Side-chain swaps in a minibinder for a bacterial cyclic nucleotide-binding domain

The starting design is an 81-residue minibinder, two helices joined by a glycine-rich loop, set against a bacterial cyclic nucleotide-binding domain-containing protein. Every structure and outcome described here comes from computational prediction rather than measurement.

Target sequence: MSKIEELKKISIFAGFSDGEMGKLAPLFGERKFQAGEVMIPEQAENREVMILVDGQVAVEVATSLGQSSEKLVLTMELTPGRIIEWSCAIDTVKSGGTASARAVKETTVLVADGQAVFKACREDPGMGVKFIHQILLVVASRLKDTRLQLVSMAAQCNS

Starting design: MKEKKKKKKNKKLLRFLLRLLEPEISKARVLTKFFEFLLEFAENSGDGGGDFGVEAARRFFKFLRNLVESFLRLIRALRRN

Structure prediction before any mutation:
């Protein structure tokens, strides 16, 4: 099975033409993680785009409540085709994540160099709009969920 | 009582989250501006098909911009307390 045929089975790529996939597919490679493995360390400078193929990823932040090493799970990604990481869009050292990504179970992702992906988007804006739209759907979902959590916590703190 | 301990823990968590979220929202603003940039140029080139249209993309951009602005206003309000 060709790499393009395999990639188009993933929902994020289903809306791209064969020509557009010819530009995107060469940028992505497969990477596997074992259960419990840290995929993106907290505070690490991340230059890669990651897309979930199979498995389950917890996006976490270490809390500093006292001397506890507790982790707060900000979100859980388990839907194939969802983009897990895009911080490389900022392309600064300060954009190193404040959260980590950990494989909850055996997990397979697609990985690409972020600058290469965003350069391809700039060079083919029609393709680029489609791809960045997929990232922004995840961003919107996470912002909505986190905003609701903040409102709920604030209400509990004031009651 | 259990409710008082839960409330105190949630208040500490809230303050921690407020310190963490502003940079993440700033990243979202940058990506939203990049989307707007691409959309402008894509309007002058052929669409490859699918459900994505200019009007829908502009509505999505406006929705996302408002969500980001609303979130920033919430964070600012909560930090004042």
């Amino acid at each position: 099975m060709s790499k393009i045929e395999e990639l188009k089975k993933i929902s994020i790529f289903a809306g791209f033409s064969d020509g557009e996939m010819g530009k995107l597919a060469p940028l992505f490679g497969e990477r596997k993680f074992q259960a419990g493995e840290v995929m993106i360390p907290e505070q690490a400078e991340n230059r890669e785009v990651m897309i979930l193929v199979d498995g389950q990823v917890a996006v976490e932040v270490a809390t500093s409540l006292g001397q506890s090493s507790e982790k707060l799970v900000l979100t859980m990604e388990l839907t194939p085709g969802r983009i897990i990481e895009w911080s490389c869009a900022i392309d600064t050292v300060k954009s190193g994540g404040t959260a980590s990504a950990r494989a909850v179970k055996e997990t397979t992702v697609l990985v690409a160099d972020g600058q290469a992906v965003f350069k391809a988007c700039r060079e083919d804006p029609g393709m680029g709009v489609k791809f960045i739209h997929q990232i922004l759907l995840v961003v919107a979902s996470r912002l909505k969920d986190t905003r609701l959590q903040l409102v709920s916590m604030a209400a509990q703190c004031n009651s | 009582m259990k409710e008082k301990k839960k409330k105190k823990k949630n208040k500490k968590l809230l303050r921690f989250l407020l310190r963490l979220l502003e940079p993440e929202i700033s990243k979202a603003r940058v990506l939203t501006k990049f989307f707007e940039f691409l959309l402008e140029f894509a309007e002058n080139s052929g669409d490859g098909g699918g459900d994505f249209g200019v009007e829908a993309a502009r509505r999505f951009f406006k929705f996302l911009r408002n969500l980001v602005e609303s979130f920033l206003r919430l964070i600012r309000a909560l930090r004042r307390n």

Both binder helices lie along the target's helical stretch from P125 to C157. The first also reaches the target's strand residues V61 and L72 and loop residues W86 and I90. The contacts are mostly hydrophobic, with scattered hydrogen bonds. Each trial changes the binder and is compared with the working design, the best one so far.

Trial 1. The swap F71→W alters a second-helix ring that rests on target L143, T146, R147 and L150. The variant underperforms in silico and is set aside. W71 keeps these neighbours except T146, while binder M64's position, still a leucine here, loses target A140. The larger indole may fit poorly between the helices.

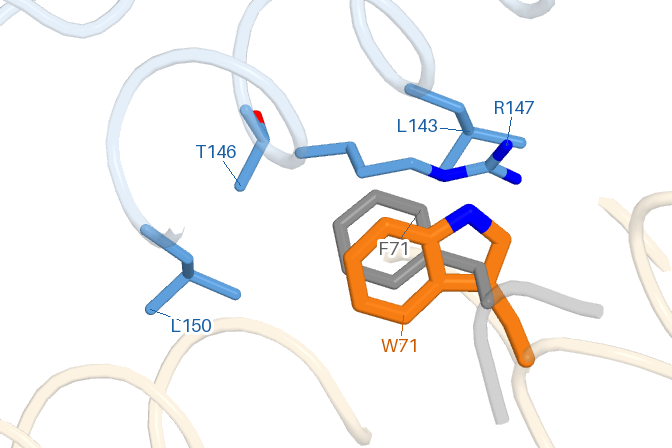
F71→W beside target L143, T146, R147 and L150, with the old side chain gray, the new one orange and target residues blue. Each close-up shows one of several predicted models, with close polar atoms joined by dashes; the discussion ignores those that don't recur across predictions.

Trial 2. L38→M and F41→L come together in the first helix. L38 sits among target C121, P125, G128, V129 and I132, and F41 touches P125. The pair is predicted to diminish binding and is dropped. L41 still meets P125, but M38 trades V129 and I132 for R122, and binder F34 loses target C121 and R122. Methionine may disturb the packing of this cluster, though neither swap is tested alone.

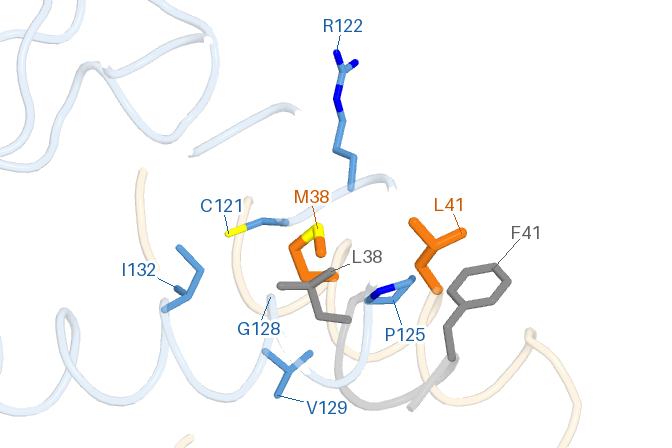
L38→M and F41→L with target C121, R122, P125, G128, V129 and I132.

Trial 3. G48→A adds a methyl group at a loop position with no lasting target contact. A weaker binder is expected, so glycine stays. A48 does not engage the target either, and the contacts leave the result unexplained. Perhaps the loop needs a backbone shape that glycine adopts more easily.

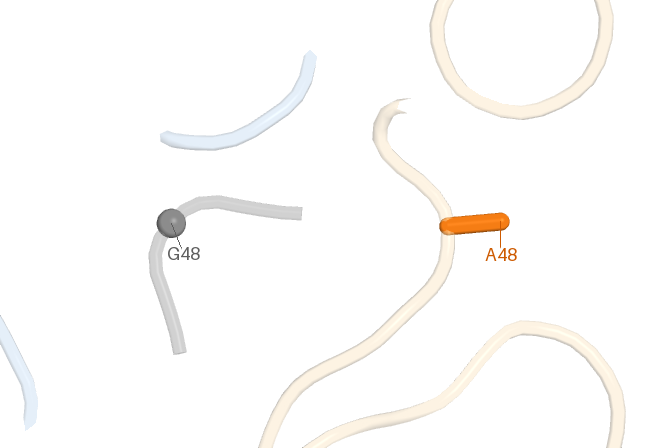
G48→A, with the old binder overlaid on the new pose and no target residue near enough to draw.

Trial 4. F35→W enlarges a first-helix ring lying against target V129, I132, H133 and L136. This is expected to reduce affinity and is not kept. W35 retains those neighbours and hydrogen-bonds to the V129 backbone, while distant binder K7 loses its bond to the backbone of target S159. Accommodating the indole may shift the helix enough to outweigh the new bond.

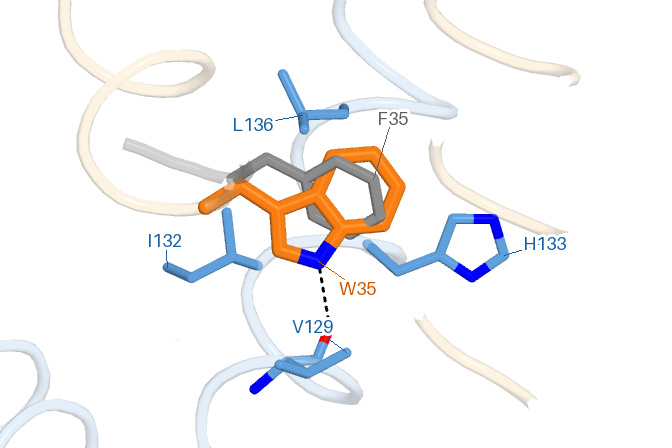
F35→W among target V129, I132, H133 and L136.

Trial 5. Near the end of the second helix, L78→Q replaces a leucine that covers target A154. The variant underperforms in silico, and leucine remains. Q78 finds no stable partner on the target, probably because a polar amide is a poor match for alanine's methyl group.

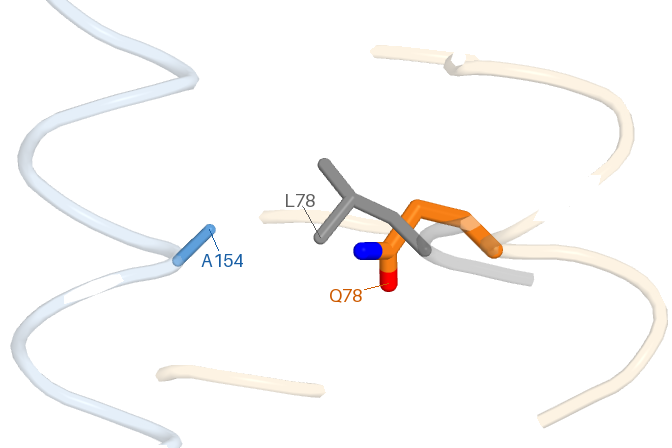
L78→Q near target A154.

Trial 6. K11→N and K12→V change adjacent first-helix lysines, which touch target C157 and L65 respectively. Together they are predicted to diminish binding sharply and are discarded. The binder can no longer be placed reliably, so there are no new contacts to interpret. Both replacements favor helices less than lysine does, but the cause, and the share due to each swap, remain uncertain.

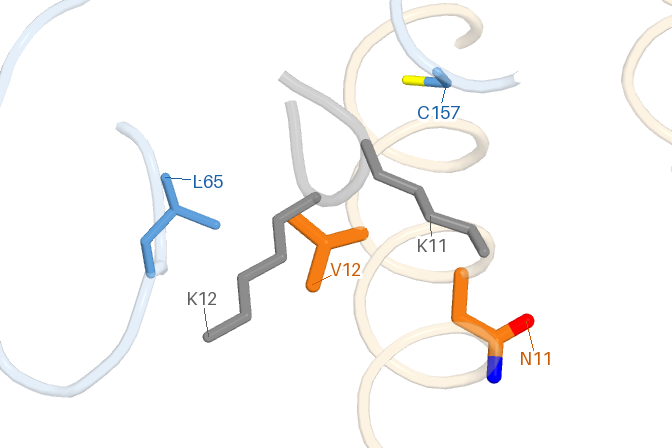
K11→N and K12→V overlaid on the earlier design's pose, near target L65 and C157.

Trial 7. F35→Y adds a hydroxyl to the ring that lies against target V129, I132, H133 and L136. The swap is predicted to boost binding and enters the working design. Y35 preserves that packing and forms a hydrogen bond with H133. Unlike tryptophan, tyrosine offers a polar group while keeping the original ring size, which likely suits a hydrophobic patch edged by histidine.

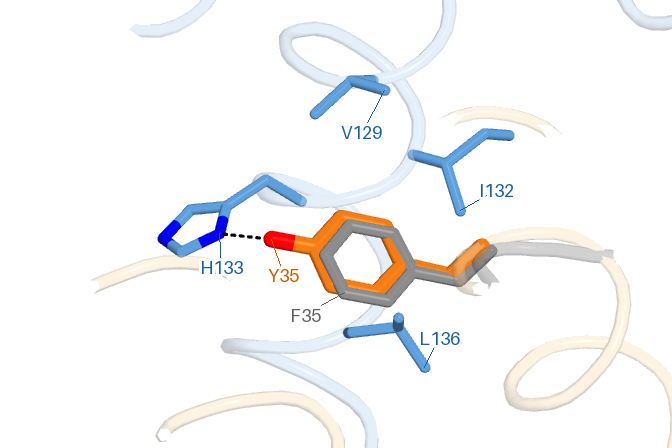
F35→Y with target V129, I132, H133 and L136.

Trial 8. G49→L changes a loop glycine with no persistent target contact, and L64→M changes a second-helix leucine that now touches only target L136. The result is expected to be a stronger binder, and both swaps join Y35 in the working design. L49 reaches target G126 and V129, while M64 spans L136 and A140. Each plausibly buries more nonpolar surface, but their contributions cannot be separated.

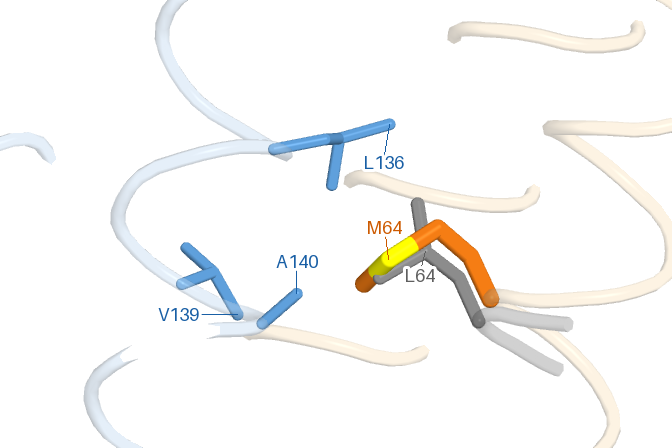
L64→M beside target L136, V139 and A140.

Trial 9. I25→S puts a small polar residue in place of a first-helix isoleucine that leans on target L143. The variant underperforms by a wide margin in silico, so isoleucine stays. No dependable binding pose emerges. Serine probably leaves a gap where nonpolar bulk supports the interface or the binder's own fold.

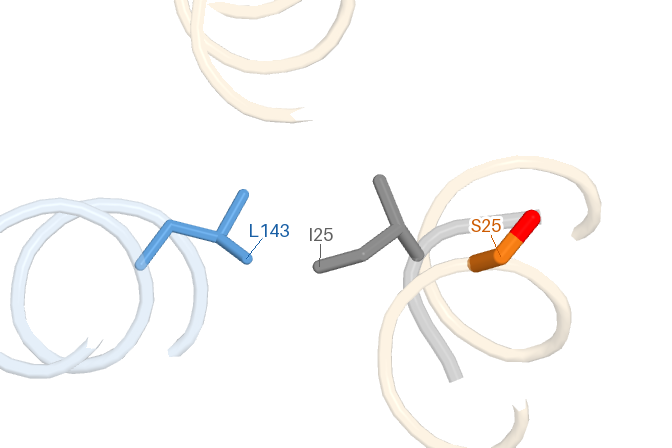
I25→S superposed on the earlier design's pose, next to target L143.

Trial 10. K9→R and F60→Y alter one residue in each helix. K9 forms a salt bridge with target E70, and F60 nestles against target H133, L136 and L137. The combination is expected to reduce affinity greatly and is abandoned. R9 loses the salt bridge, while Y60 keeps its neighbours and hydrogen-bonds to the L136 backbone. Either the lost charge pair or the cost of burying a hydroxyl could be responsible.

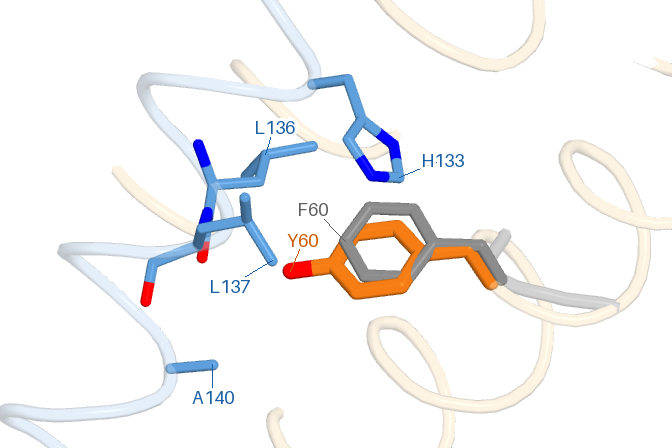
F60→Y with target H133, L136, L137 and A140.

Trial 11. F41→E replaces the ring touching target P125 with an acidic side chain. Predicted binding is essentially unchanged, and the working design keeps F41. E41 still meets P125, suggesting that this peripheral contact needs no aromatic ring. That tolerance hints, without proof, that L38→M was the costlier swap in trial 2.

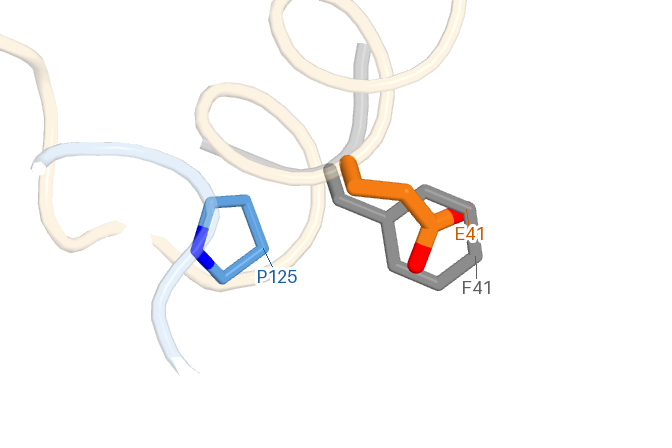
F41→E beside target P125.

Trial 12. L31→F and A42→M enlarge two first-helix residues. L31 fits among target W86, I132, I135 and L136, and A42 touches P125. This variant is expected to be a weaker binder and is left behind. F31 gains target A89 and F118 but loses L136, while M42 adds G126. The rigid ring may sit awkwardly in the leucine's pocket, although methionine could also be the cause.

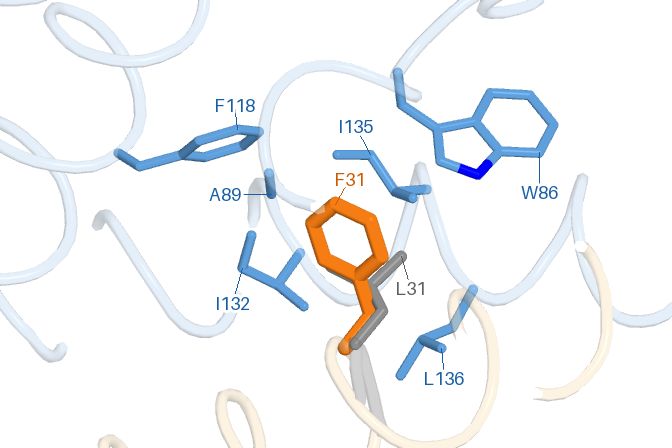
L31→F among target W86, A89, F118, I132, I135 and L136.

Trial 13. F41→E returns alongside F71→N, replacing the rings on target P125 and on target L143, T146, R147 and L150 respectively. The variant performs about as well as the working design in silico and is not adopted. E41 holds P125, whereas N71 only grazes L143 and R147. Since F41→E alone made little difference, the ring at 71 appears dispensable here, and the trouble with tryptophan was more likely its bulk than the lost T146 contact.

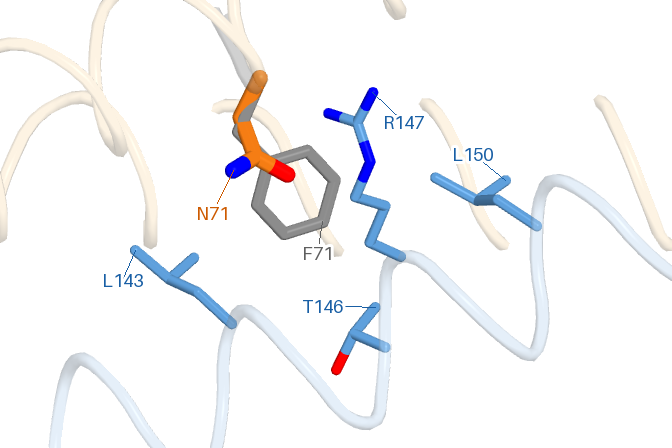
F71→N with target L143, T146, R147 and L150.

Trial 14. N10→L changes an early first-helix residue that now just brushes target C157. Expected affinity hardly moves, and N10 is retained. L10 lies against target M153, Q156 and C157, but binder L14 loses C157. The new packing may largely substitute for the old.

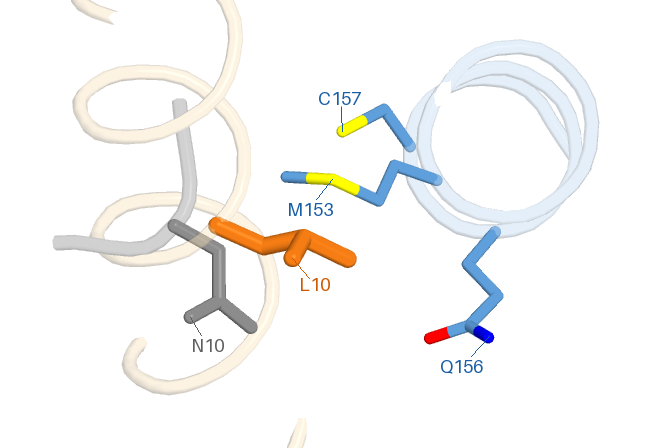
N10→L near target M153, Q156 and C157.

Trial 15. I25→L is paired with F71→N. I25 contacts target L143, which F71 also touches along with T146, R147 and L150. The prediction is for similar binding, and neither swap is carried forward. L25 maintains the L143 contact, and N71 again makes only glancing contact. Set beside the serine result, this suggests that position 25 needs hydrophobic bulk more than a particular branching pattern.

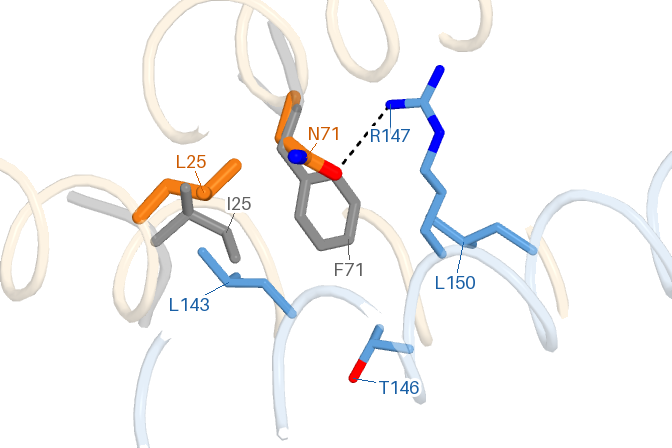
I25→L and F71→N with target L143, T146, R147 and L150.

Trial 16. F16→K replaces a first-helix ring lying on target V61, A62 and T63, and R80→K changes a terminal-region residue with no regular target partner. In silico the pair comes out about level, leaving the working design as it is. K16 forms a salt bridge with target E42 and a hydrogen bond to the A62 backbone, while K80 stays unengaged. The polar contacts may roughly compensate for the ring's packing.

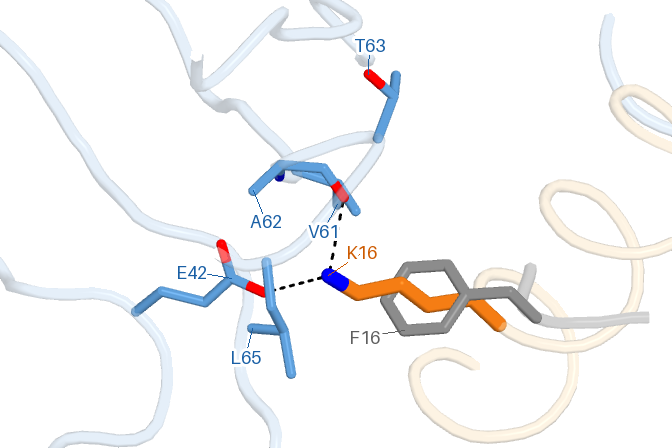
F16→K with target E42, V61, A62, T63 and L65.

Trial 17. V30→L lengthens a first-helix side chain that touches target loop residue I90. No appreciable change in affinity is expected, so valine stays. L30 touches the same residue and gains no other, suggesting that either aliphatic side chain serves.

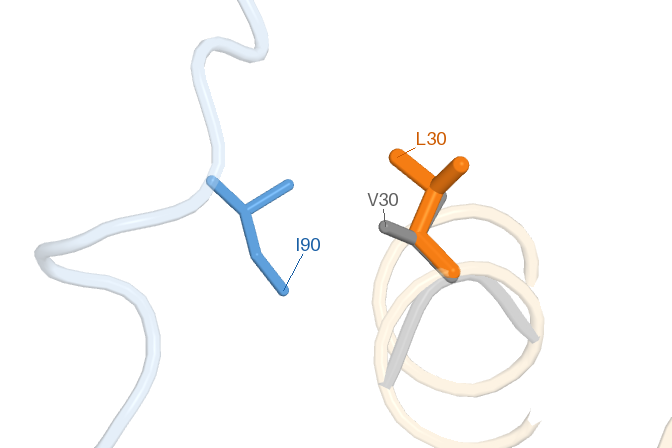
V30→L beside target I90.

Trial 18. K12→P introduces proline at a first-helix position now in only faint contact with target L65. The variant is predicted to bind about equally well and is not taken up. P12 has no consistent target contact. Proline often disrupts helices, so its tolerance suggests that little depends on this position, which casts some suspicion on K11→N in trial 6.

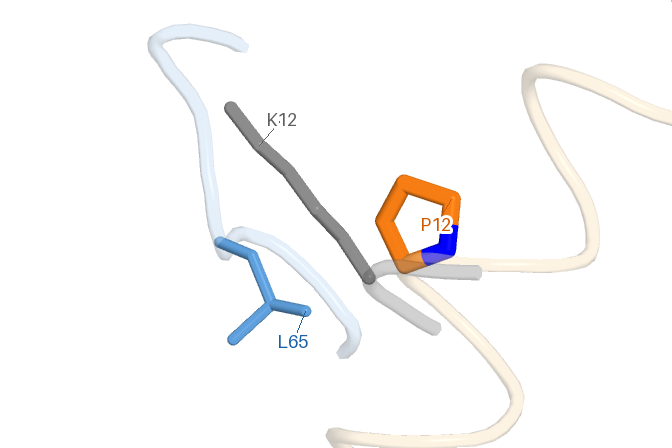
K12→P near target L65.

Trial 19. L31→R and Y35→H change residues a helical turn apart. L31 is enclosed by target W86, I132, I135 and L136, while Y35 lies against V129, I132, H133 and L136 and hydrogen-bonds to H133. A much weaker binder is expected, and both swaps are rejected. The prediction yields no trustworthy pose. Burying arginine's charge in a hydrophobic pocket is a likely cause, but the smaller, more polar histidine may also contribute.

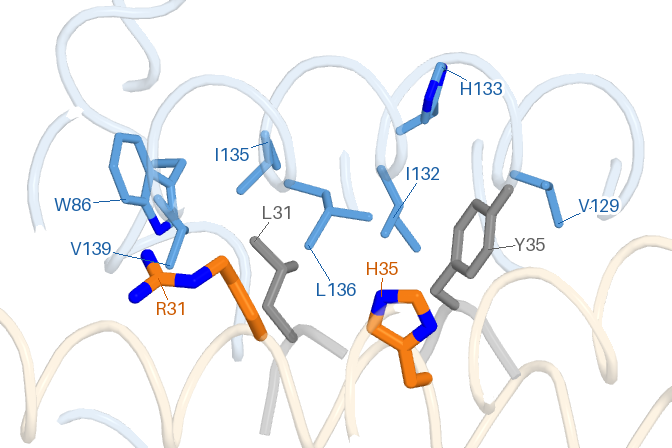
L31→R and Y35→H with target W86, V129, I132, H133, I135, L136 and V139.

The best design overall is the one from trial 8, carrying F35→Y, G49→L and L64→M. It far outperforms the starting design in silico, and its interface is predicted with confidence.

Final design: MKEKKKKKKNKKLLRFLLRLLEPEISKARVLTKFYEFLLEFAENSGDGLGDFGVEAARRFFKFMRNLVESFLRLIRALRRN

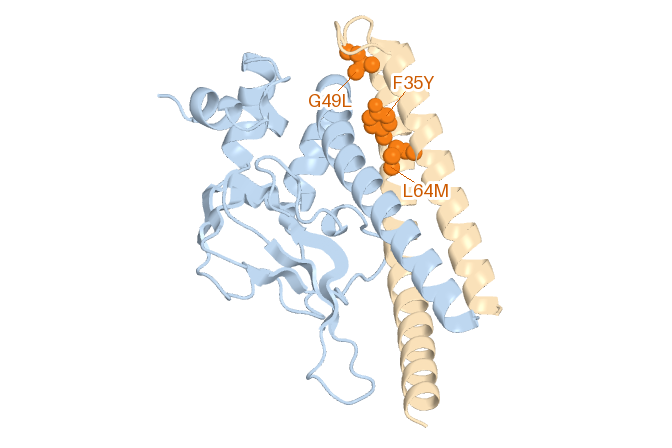
The final complex, with the target pale blue, the binder pale orange and side chains that differ from the start as orange spheres.

For this target, the predictions favor close hydrophobic packing along the helical surface. Binder L31, F34, Y35 and L38 cover the patch around target W86, C121, V129, I132 and L136. Tyrosine is the preferred ring at 35, where it can bond to target H133, and leucine is the best-supported choice at 31 and 38. Position 25 appears to need a bulky aliphatic residue against target L143, and position 78 a nonpolar one against A154. L49 and M64 are favored as a pair, extending coverage to target G126 and A140. Glycine is worth keeping at 48, as are K9, K11 and F60, although the evidence for those three comes from paired swaps.

The predictions leave more freedom at binder positions 10, 12, 16, 30, 41 and 80, and accept asparagine at 71. They disfavor tryptophan at 35 or 71, serine at 25, glutamine at 78 and, less certainly, a charge or a ring at 31. An added contact or hydrogen bond does not ensure better predicted binding, and the favored additions are those that leave the existing packing largely intact.